# A helical minibinder for the DjlA N-terminal domain-containing protein

How does a pair of helices cover a greasy patch that is ringed with charge? That is the problem posed by this site on a co-chaperone DjlA N-terminal domain-containing protein from Rhodocyclales, where leucine-rich helices lie among arginines and acidic loops. All structures and outcomes here are computed estimates, not measurements.

The target sequence: MYLNMLKQEEKSAFYSLAHALAVSHEGISEAEHNVLNSTLQEMGISKPAQLLDVKEACTVFVSNASKRIALLELLLIALVDDDFADDEETMVSKIVDYFGFDTSNIDRAASWAESILAGHRSGLRFIQG

The 72-residue starting binder: DDDEDEEVDELLDLLIYLFWAIKKVMKEIKEVKEDEDMDDPEKEEELEELYDELMELLRMFRIIVREFVRFN

Predicted starting complex, target first:
């Protein structure tokens, strides 16, 4: 976990993003609540009194390094819940856009990864180079 | 340093793709579990295949996270 590498102002904004991902029409699960509390402990902050909306929270992150850390950690949080919320996919897509990441290369990365998954054993070879 | 930035961006693109692929498989798992027209043996067979795919995607995701960490 790399949340302690965020700047002080980015930590509260990150919690707003994490909270937005965890919320569904059914509320926040116990597992998601525990993960959100763990992020506060890792960042060394108290729960913010007010949450930023997603667009506002994303504007707090200026450097690409901070944006990459935030996105990685948000993906990890979103994978904790085995519920298949379409809102999470939409939210992640919005965050990618608000951070200004170029998604044109994702289609090439996807094609490459699908070719490897067809073999079921090729993922390790990609990492090894 | 330029080589590291490009490799980190490629790893991030792959993490984003893997995230979407994992969520798609999770959605398919939920749909099979909730299918009232599918009998229990069909569900078990389909779920086994989907969980195998999910485990492979999660393994790849963790490996790529480890490589991403190496550059930070």
């Amino acid at each position: 976990m790399y949340l302690n590498m965020l700047k002080q102002e980015e930590k509260s904004a990150f919690y707003s993003l994490a909270h937005a991902l965890a919320v569904s029409h059914e509320g926040i699960s116990e597992a998601e609540h525990n993960v959100l509390n763990s992020t506060l402990q890792e960042m060394g902050i108290s729960k913010p009194a007010q949450l930023l909306d997603v667009k506002e929270a994303c504007t707090v992150f200026v450097s690409n390094a901070s944006k990459r850390i935030a996105l990685l950690e948000l993906l990890l949080i979103a994978l904790v819940d085995d519920d298949f919320a379409d809102d999470e996919e939409t939210m992640v897509s919005k965050i990618v856009d608000y951070f200004g990441f170029d998604t044109s290369n994702i289609d090439r990365a996807a094609s490459w990864a699908e070719s490897i998954l067809a073999g079921h054993r090729s993922g390790l070879r990609f990492i090894q180079g | 340093d330029d080589d590291e930035d490009e490799e980190v961006d490629e790893l991030l693109d792959l993490l984003i793709y893997l995230f979407w692929a994992i969520k798609k498989v999770m959605k398919e798992i939920k749909e099979v579990k909730e299918d009232e027209d599918m009998d229990d043996p069909e569900k078990e067979e389909e779920l086994e295949e989907l969980y195998d795919e999910l485990m492979e995607l999660l393994r790849m995701f963790r490996i790529i996270v480890r490589e991403f960490v190496r550059f930070n």

Each variant is compared with its parent, the best design up to that point. Mutations are always in the binder, and residues of the target are identified as such.

## E56Y

E56, on the binder's helix 2, only grazes target L117. Tyrosine here is computed to be neutral, so the parent stays. The ring lies against target I116, L117 and H120, and binder E53 gains a salt bridge to target R121, yet the added contact brings no net advantage.

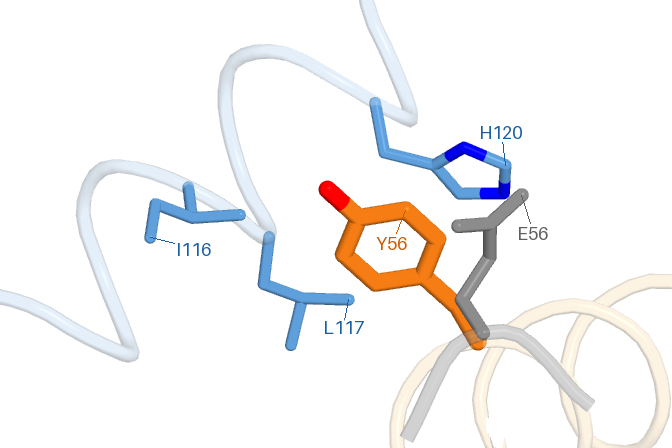
E56Y beside target I116, L117 and H120, with the old side chain gray, the new one orange and target residues blue. The close-ups each come from a single predicted structure, whose polar contacts are dashed; the text follows the consensus of the predictions, so the two can differ.

## I22A

On helix 1, I22 rests against target L79. Trimming it to alanine makes no appreciable computed difference and is not kept. The alanine cannot be placed reliably, so we can only infer that the isoleucine is dispensable in this parent.

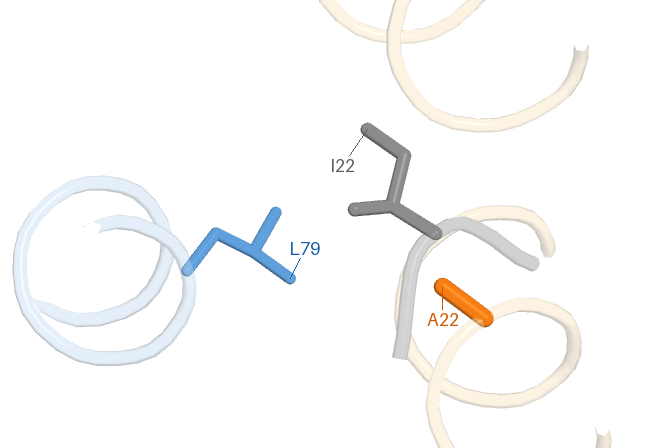
I22A with target L79.

## D9Y

D9, early in helix 1, forms a salt bridge with target R68. The change to tyrosine is computed to be unfavorable and is dropped. The ring's position is uncertain, but losing the carboxylate that pairs with the arginine is a plausible cost.

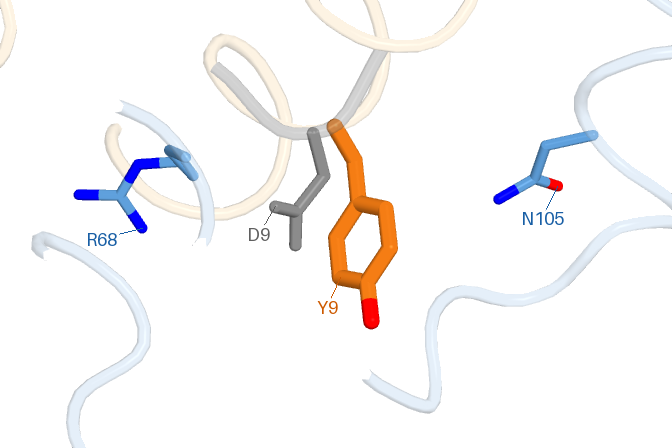
D9Y near target R68 and N105.

## Y17W/V25T

In helix 1, Y17 lies across target I106, A110 and A113 and hydrogen-bonds to target E114, while V25 has no persistent partner. The pair comes out neutral and is left behind. Tryptophan retains I106 and A110 but loses A113 and the hydrogen bond, and T25 makes no stable contact either. The contacts don't explain why these losses are tolerated.

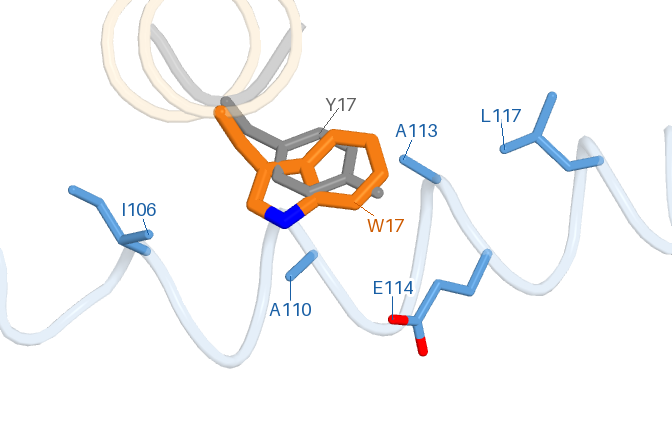
Y17W among target I106, A110, A113, E114 and L117.

## K24Q

K24 sits on helix 1 without lasting contact with the target. Glutamine has no clear computed effect, and lysine stays. The new side chain's placement is unresolved, though indifference is unsurprising at a position outside the interface.

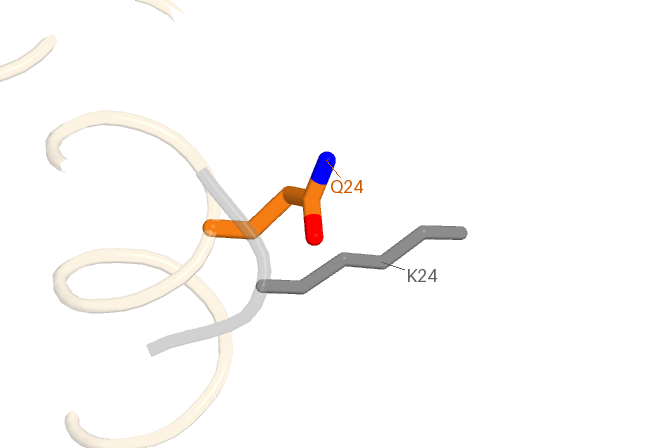
K24Q, with no target residue close enough to draw.

## D13E/E56Q

D13 on helix 1 skims target D102, N105, I106 and A109, and E56 brushes target L117. Changing both is computed to be neutral, leaving the parent in place. E13 skims the same residues, and Q56 just reaches target L117 and R121. Marginal contacts have apparently been exchanged for equally marginal ones.

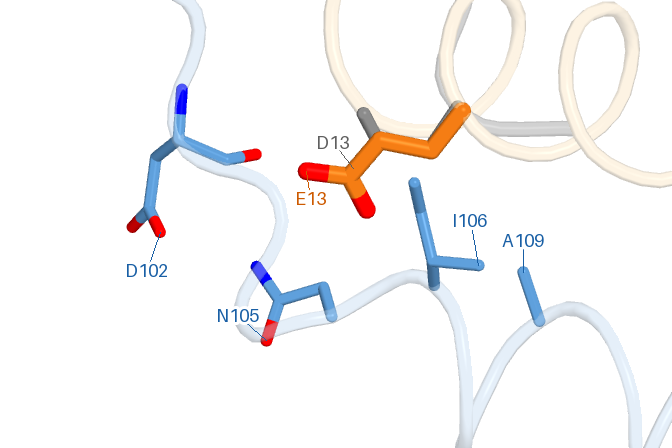
D13E near target D102, N105, I106 and A109.

## I63S

I63 on helix 2 leans on target I127. With serine, the prediction is essentially unchanged, and the mutation is not adopted. S63 has no stable partner, which suggests that this contact near the target's C-terminus contributes little.

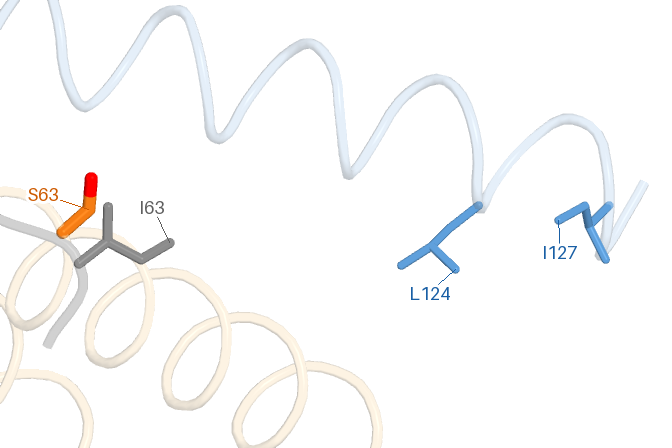
I63S with target L124 and I127.

## M60L

M60, on helix 2, packs against target L117. Leucine is computed to be favorable, and this variant becomes the parent. L60 touches target I116 as well as L117, and a branched, less flexible side chain may fit that aliphatic surface better. Elsewhere, binder D13 meets target N105, binder E53 pairs with target R121, and binder N72 hydrogen-bonds to target R68, so the benefit may not be purely local.

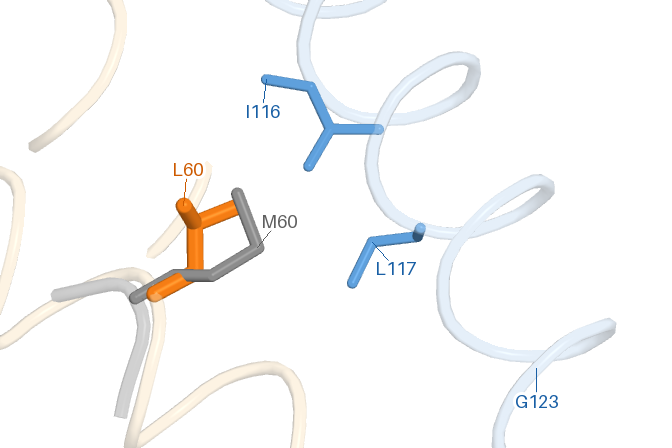
M60L with target I116, L117 and G123.

## L14V

In this parent, L14 on helix 1 contacts target A109 and A113. Shortening it to valine is computed to be favorable and is carried forward. V14 keeps A109 and trades A113 for target W112. Binder Y17 gains packing against target E114, while binder D13 loses target N105. Alanines leave the target's backbone close to the surface, so a compact side chain may let the helices nest more comfortably.

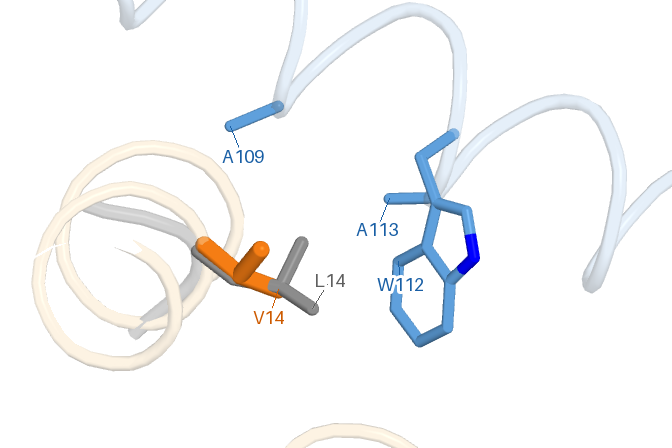
L14V with target A109, W112 and A113.

## V8A/D13S

Both positions are on helix 1, with V8 against target R68 and D13 against target I106. The calculation finds the pair favorable, making it the new parent. A8 still touches R68, and S13 contacts target N105 along with I106. Serine removes a negative charge near target D102, which could help, but its contribution cannot be separated from the alanine's.

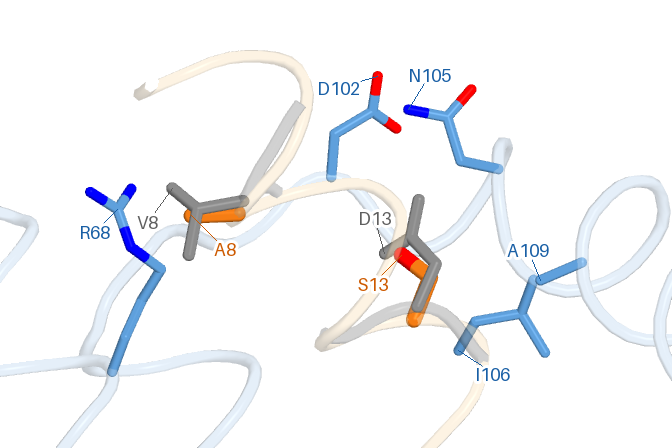
V8A/D13S with target R68, D102, N105, I106 and A109.

## D5L

D5, near the start of helix 1, is salt-bridged to target R68. Leucine is computed to be unfavorable, so aspartate remains. L5 hardly reaches the arginine. As with D9Y, an acid has been taken from R68, and together these results suggest that this edge needs charge complementarity.

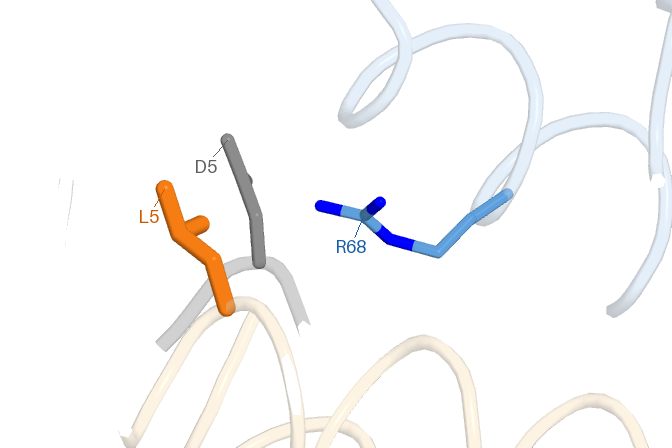
D5L with target R68.

## L12R

L12 on helix 1 nestles against target R68, L71 and F101. An arginine here gives an unfavorable computed result and is discarded. It keeps L71 and F101 and hydrogen-bonds to the backbone of target D102, while binder S13 and I16 gain contacts with target N105 and V96, respectively. However, the salt bridge from binder D9 to R68 disappears, as do the contacts of binder F61 with target L76 and binder N72 with the target A65 backbone. A positive charge probably sits poorly in a hydrophobic spot beside another arginine.

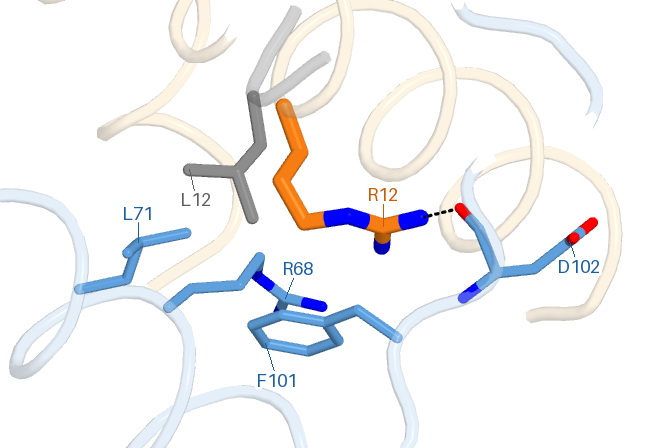
L12R among target R68, L71, F101 and D102.

## S13D/I22R

On helix 1, S13 touches target N105 and I106, and I22 touches target L79. This combination is computed to be strongly unfavorable and is not retained. D13 keeps only I106, while R22 stays on L79 and forms a salt bridge with target D82. Binder F19 loses L79, binder F61 loses target L76, and binder N72 loses its hydrogen bond to target A65. The arginine may disturb the leucine patch, but the restored aspartate could share the blame.

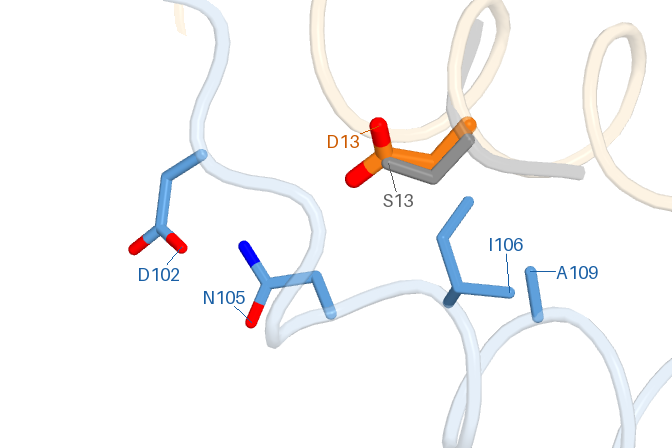
S13D near target D102, N105, I106 and A109.

## L12M/M26R

L12 contacts target R68, L71 and F101, and M26, farther along helix 1, rests on target F84. Together the mutations are computed to be favorable, and both enter the parent. M12 stays hydrophobic, keeping R68 and L71 but not F101. R26 packs against target D82 and F84, forms a salt bridge with D82, and hydrogen-bonds to the backbone of target L79 and D81. Carbonyls at a helix end and an acidic loop are natural partners for arginine, although neither mutation is tested alone.

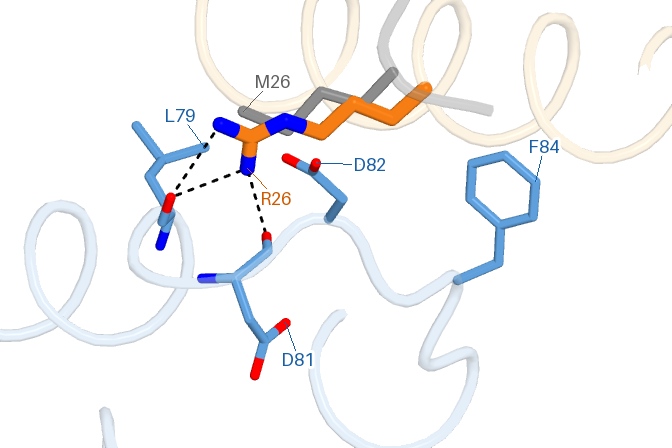
M26R with target L79, D81, D82 and F84.

## D1S/E10F/K27V/F68I

D1, at the binder's N-terminus, has no regular partner. On helix 1, E10 grazes target R108, and K27 touches target F84 and pairs with target D86. On helix 2, F68 lies on target R68 and L72. The computed effect of all four is favorable, and they are kept.

F10 now spreads over target R108, A109 and W112, I68 preserves its predecessor's partners, and neither S1 nor V27 engages the target. Binder L15 also gains target L72 and L75, and binder Y17 picks up packing against target E114. The added hydrophobic coverage is an appealing explanation, but no single mutation can be credited.

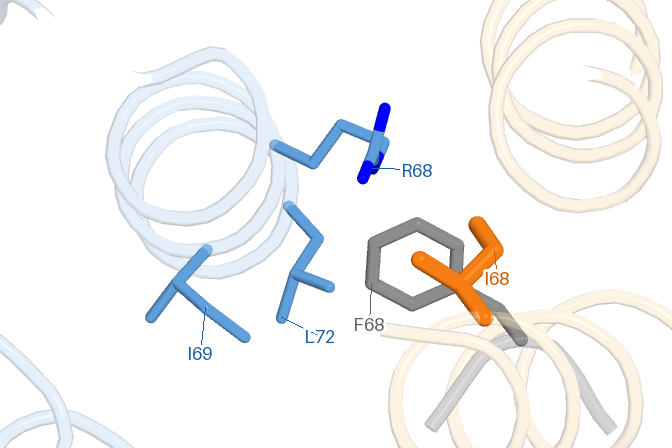
F68I with target R68, I69 and L72.

## A21Q/N72Q

A21 on helix 1 makes no sustained target contact. The binder's C-terminal N72 touches target A65 and I69 and hydrogen-bonds to target R68 and the A65 backbone. The two glutamines are computed to be neutral and are not taken up. Q21 remains unengaged, while Q72 loses the backbone bond, keeps the other contacts and reaches target M5, perhaps an even trade.

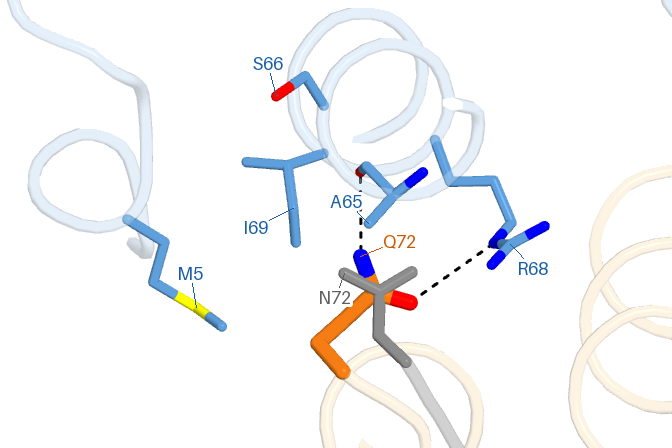
N72Q among target M5, A65, S66, R68 and I69.

## L15V/F61Y

L15 on helix 1 covers target L72 and L75, and F61 on helix 2 covers target L76 and L79. The prediction for the pair is unfavorable, so the parent stands. V15 loses L75, Y61 loses L76, and binder V65 parts from target Y2. New contacts from binder M12 to target L72 and from binder K23 to target A78 and L79 do not compensate. A shorter side chain and an added hydroxyl could each spoil the fit to these leucines.

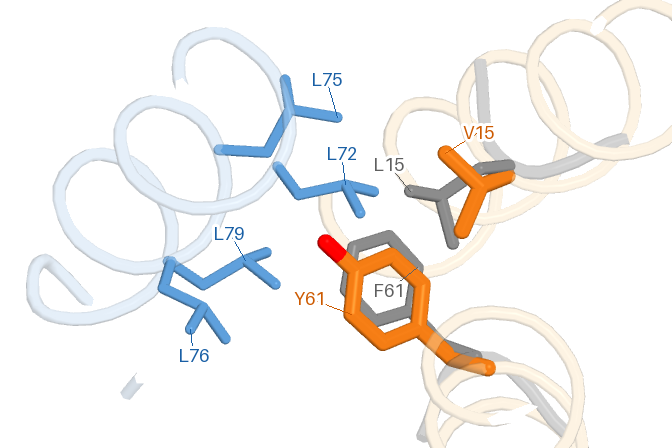
L15V/F61Y with target L72, L75, L76 and L79.

## The resulting design

The best design is the D1S/E10F/K27V/F68I variant, which also inherits M60L, L14V, V8A/D13S and L12M/M26R. It is computed to be far more favorable than the start, with a confidently modelled interface.

Its sequence: SDDEDEEADFLMSVLIYLFWAIKKVRVEIKEVKEDEDMDDPEKEEELEELYDELMELLRLFRIIVREIVRFN

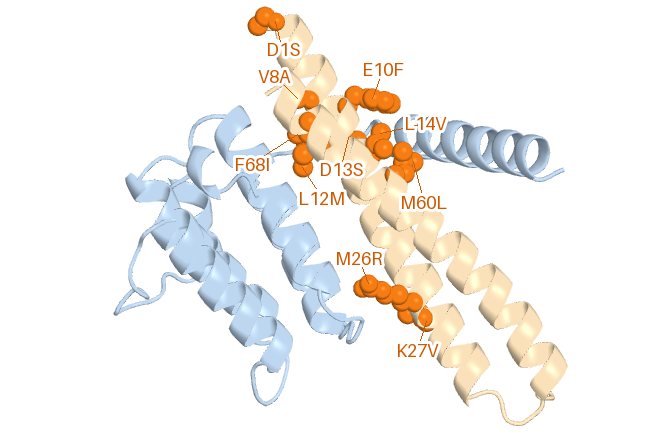
The final complex, with the target pale blue, the binder pale orange and side chains that differ from the start as orange spheres.

## What this target wants

The predictions favor a hydrophobic center. Binder M12, L15, I16, F19, F61, V65 and I68 cover the target's leucines between L71 and L79, though several of these positions were never varied. On the neighboring surface, from target A109 to L117, single mutations support valine at binder 14 and leucine at 60. Phenylalanine at 10, alanine at 8 and serine at 13 are supported only in combination.

At the rim, the predictions favor matched charges: aspartates at binder 5 and 9 for target R68 and, with less direct evidence, arginine at 26 for the loop around target D81 and D82. The substitutions tried at binder 24, 56 and 63 make little difference.

They argue against replacing either aspartate with an uncharged, greasy side chain, putting arginine at 12, or using S13D/I22R or L15V/F61Y. A new salt bridge or hydrogen bond appears to be a poor bargain when the binder loses part of its hold on the leucine patch.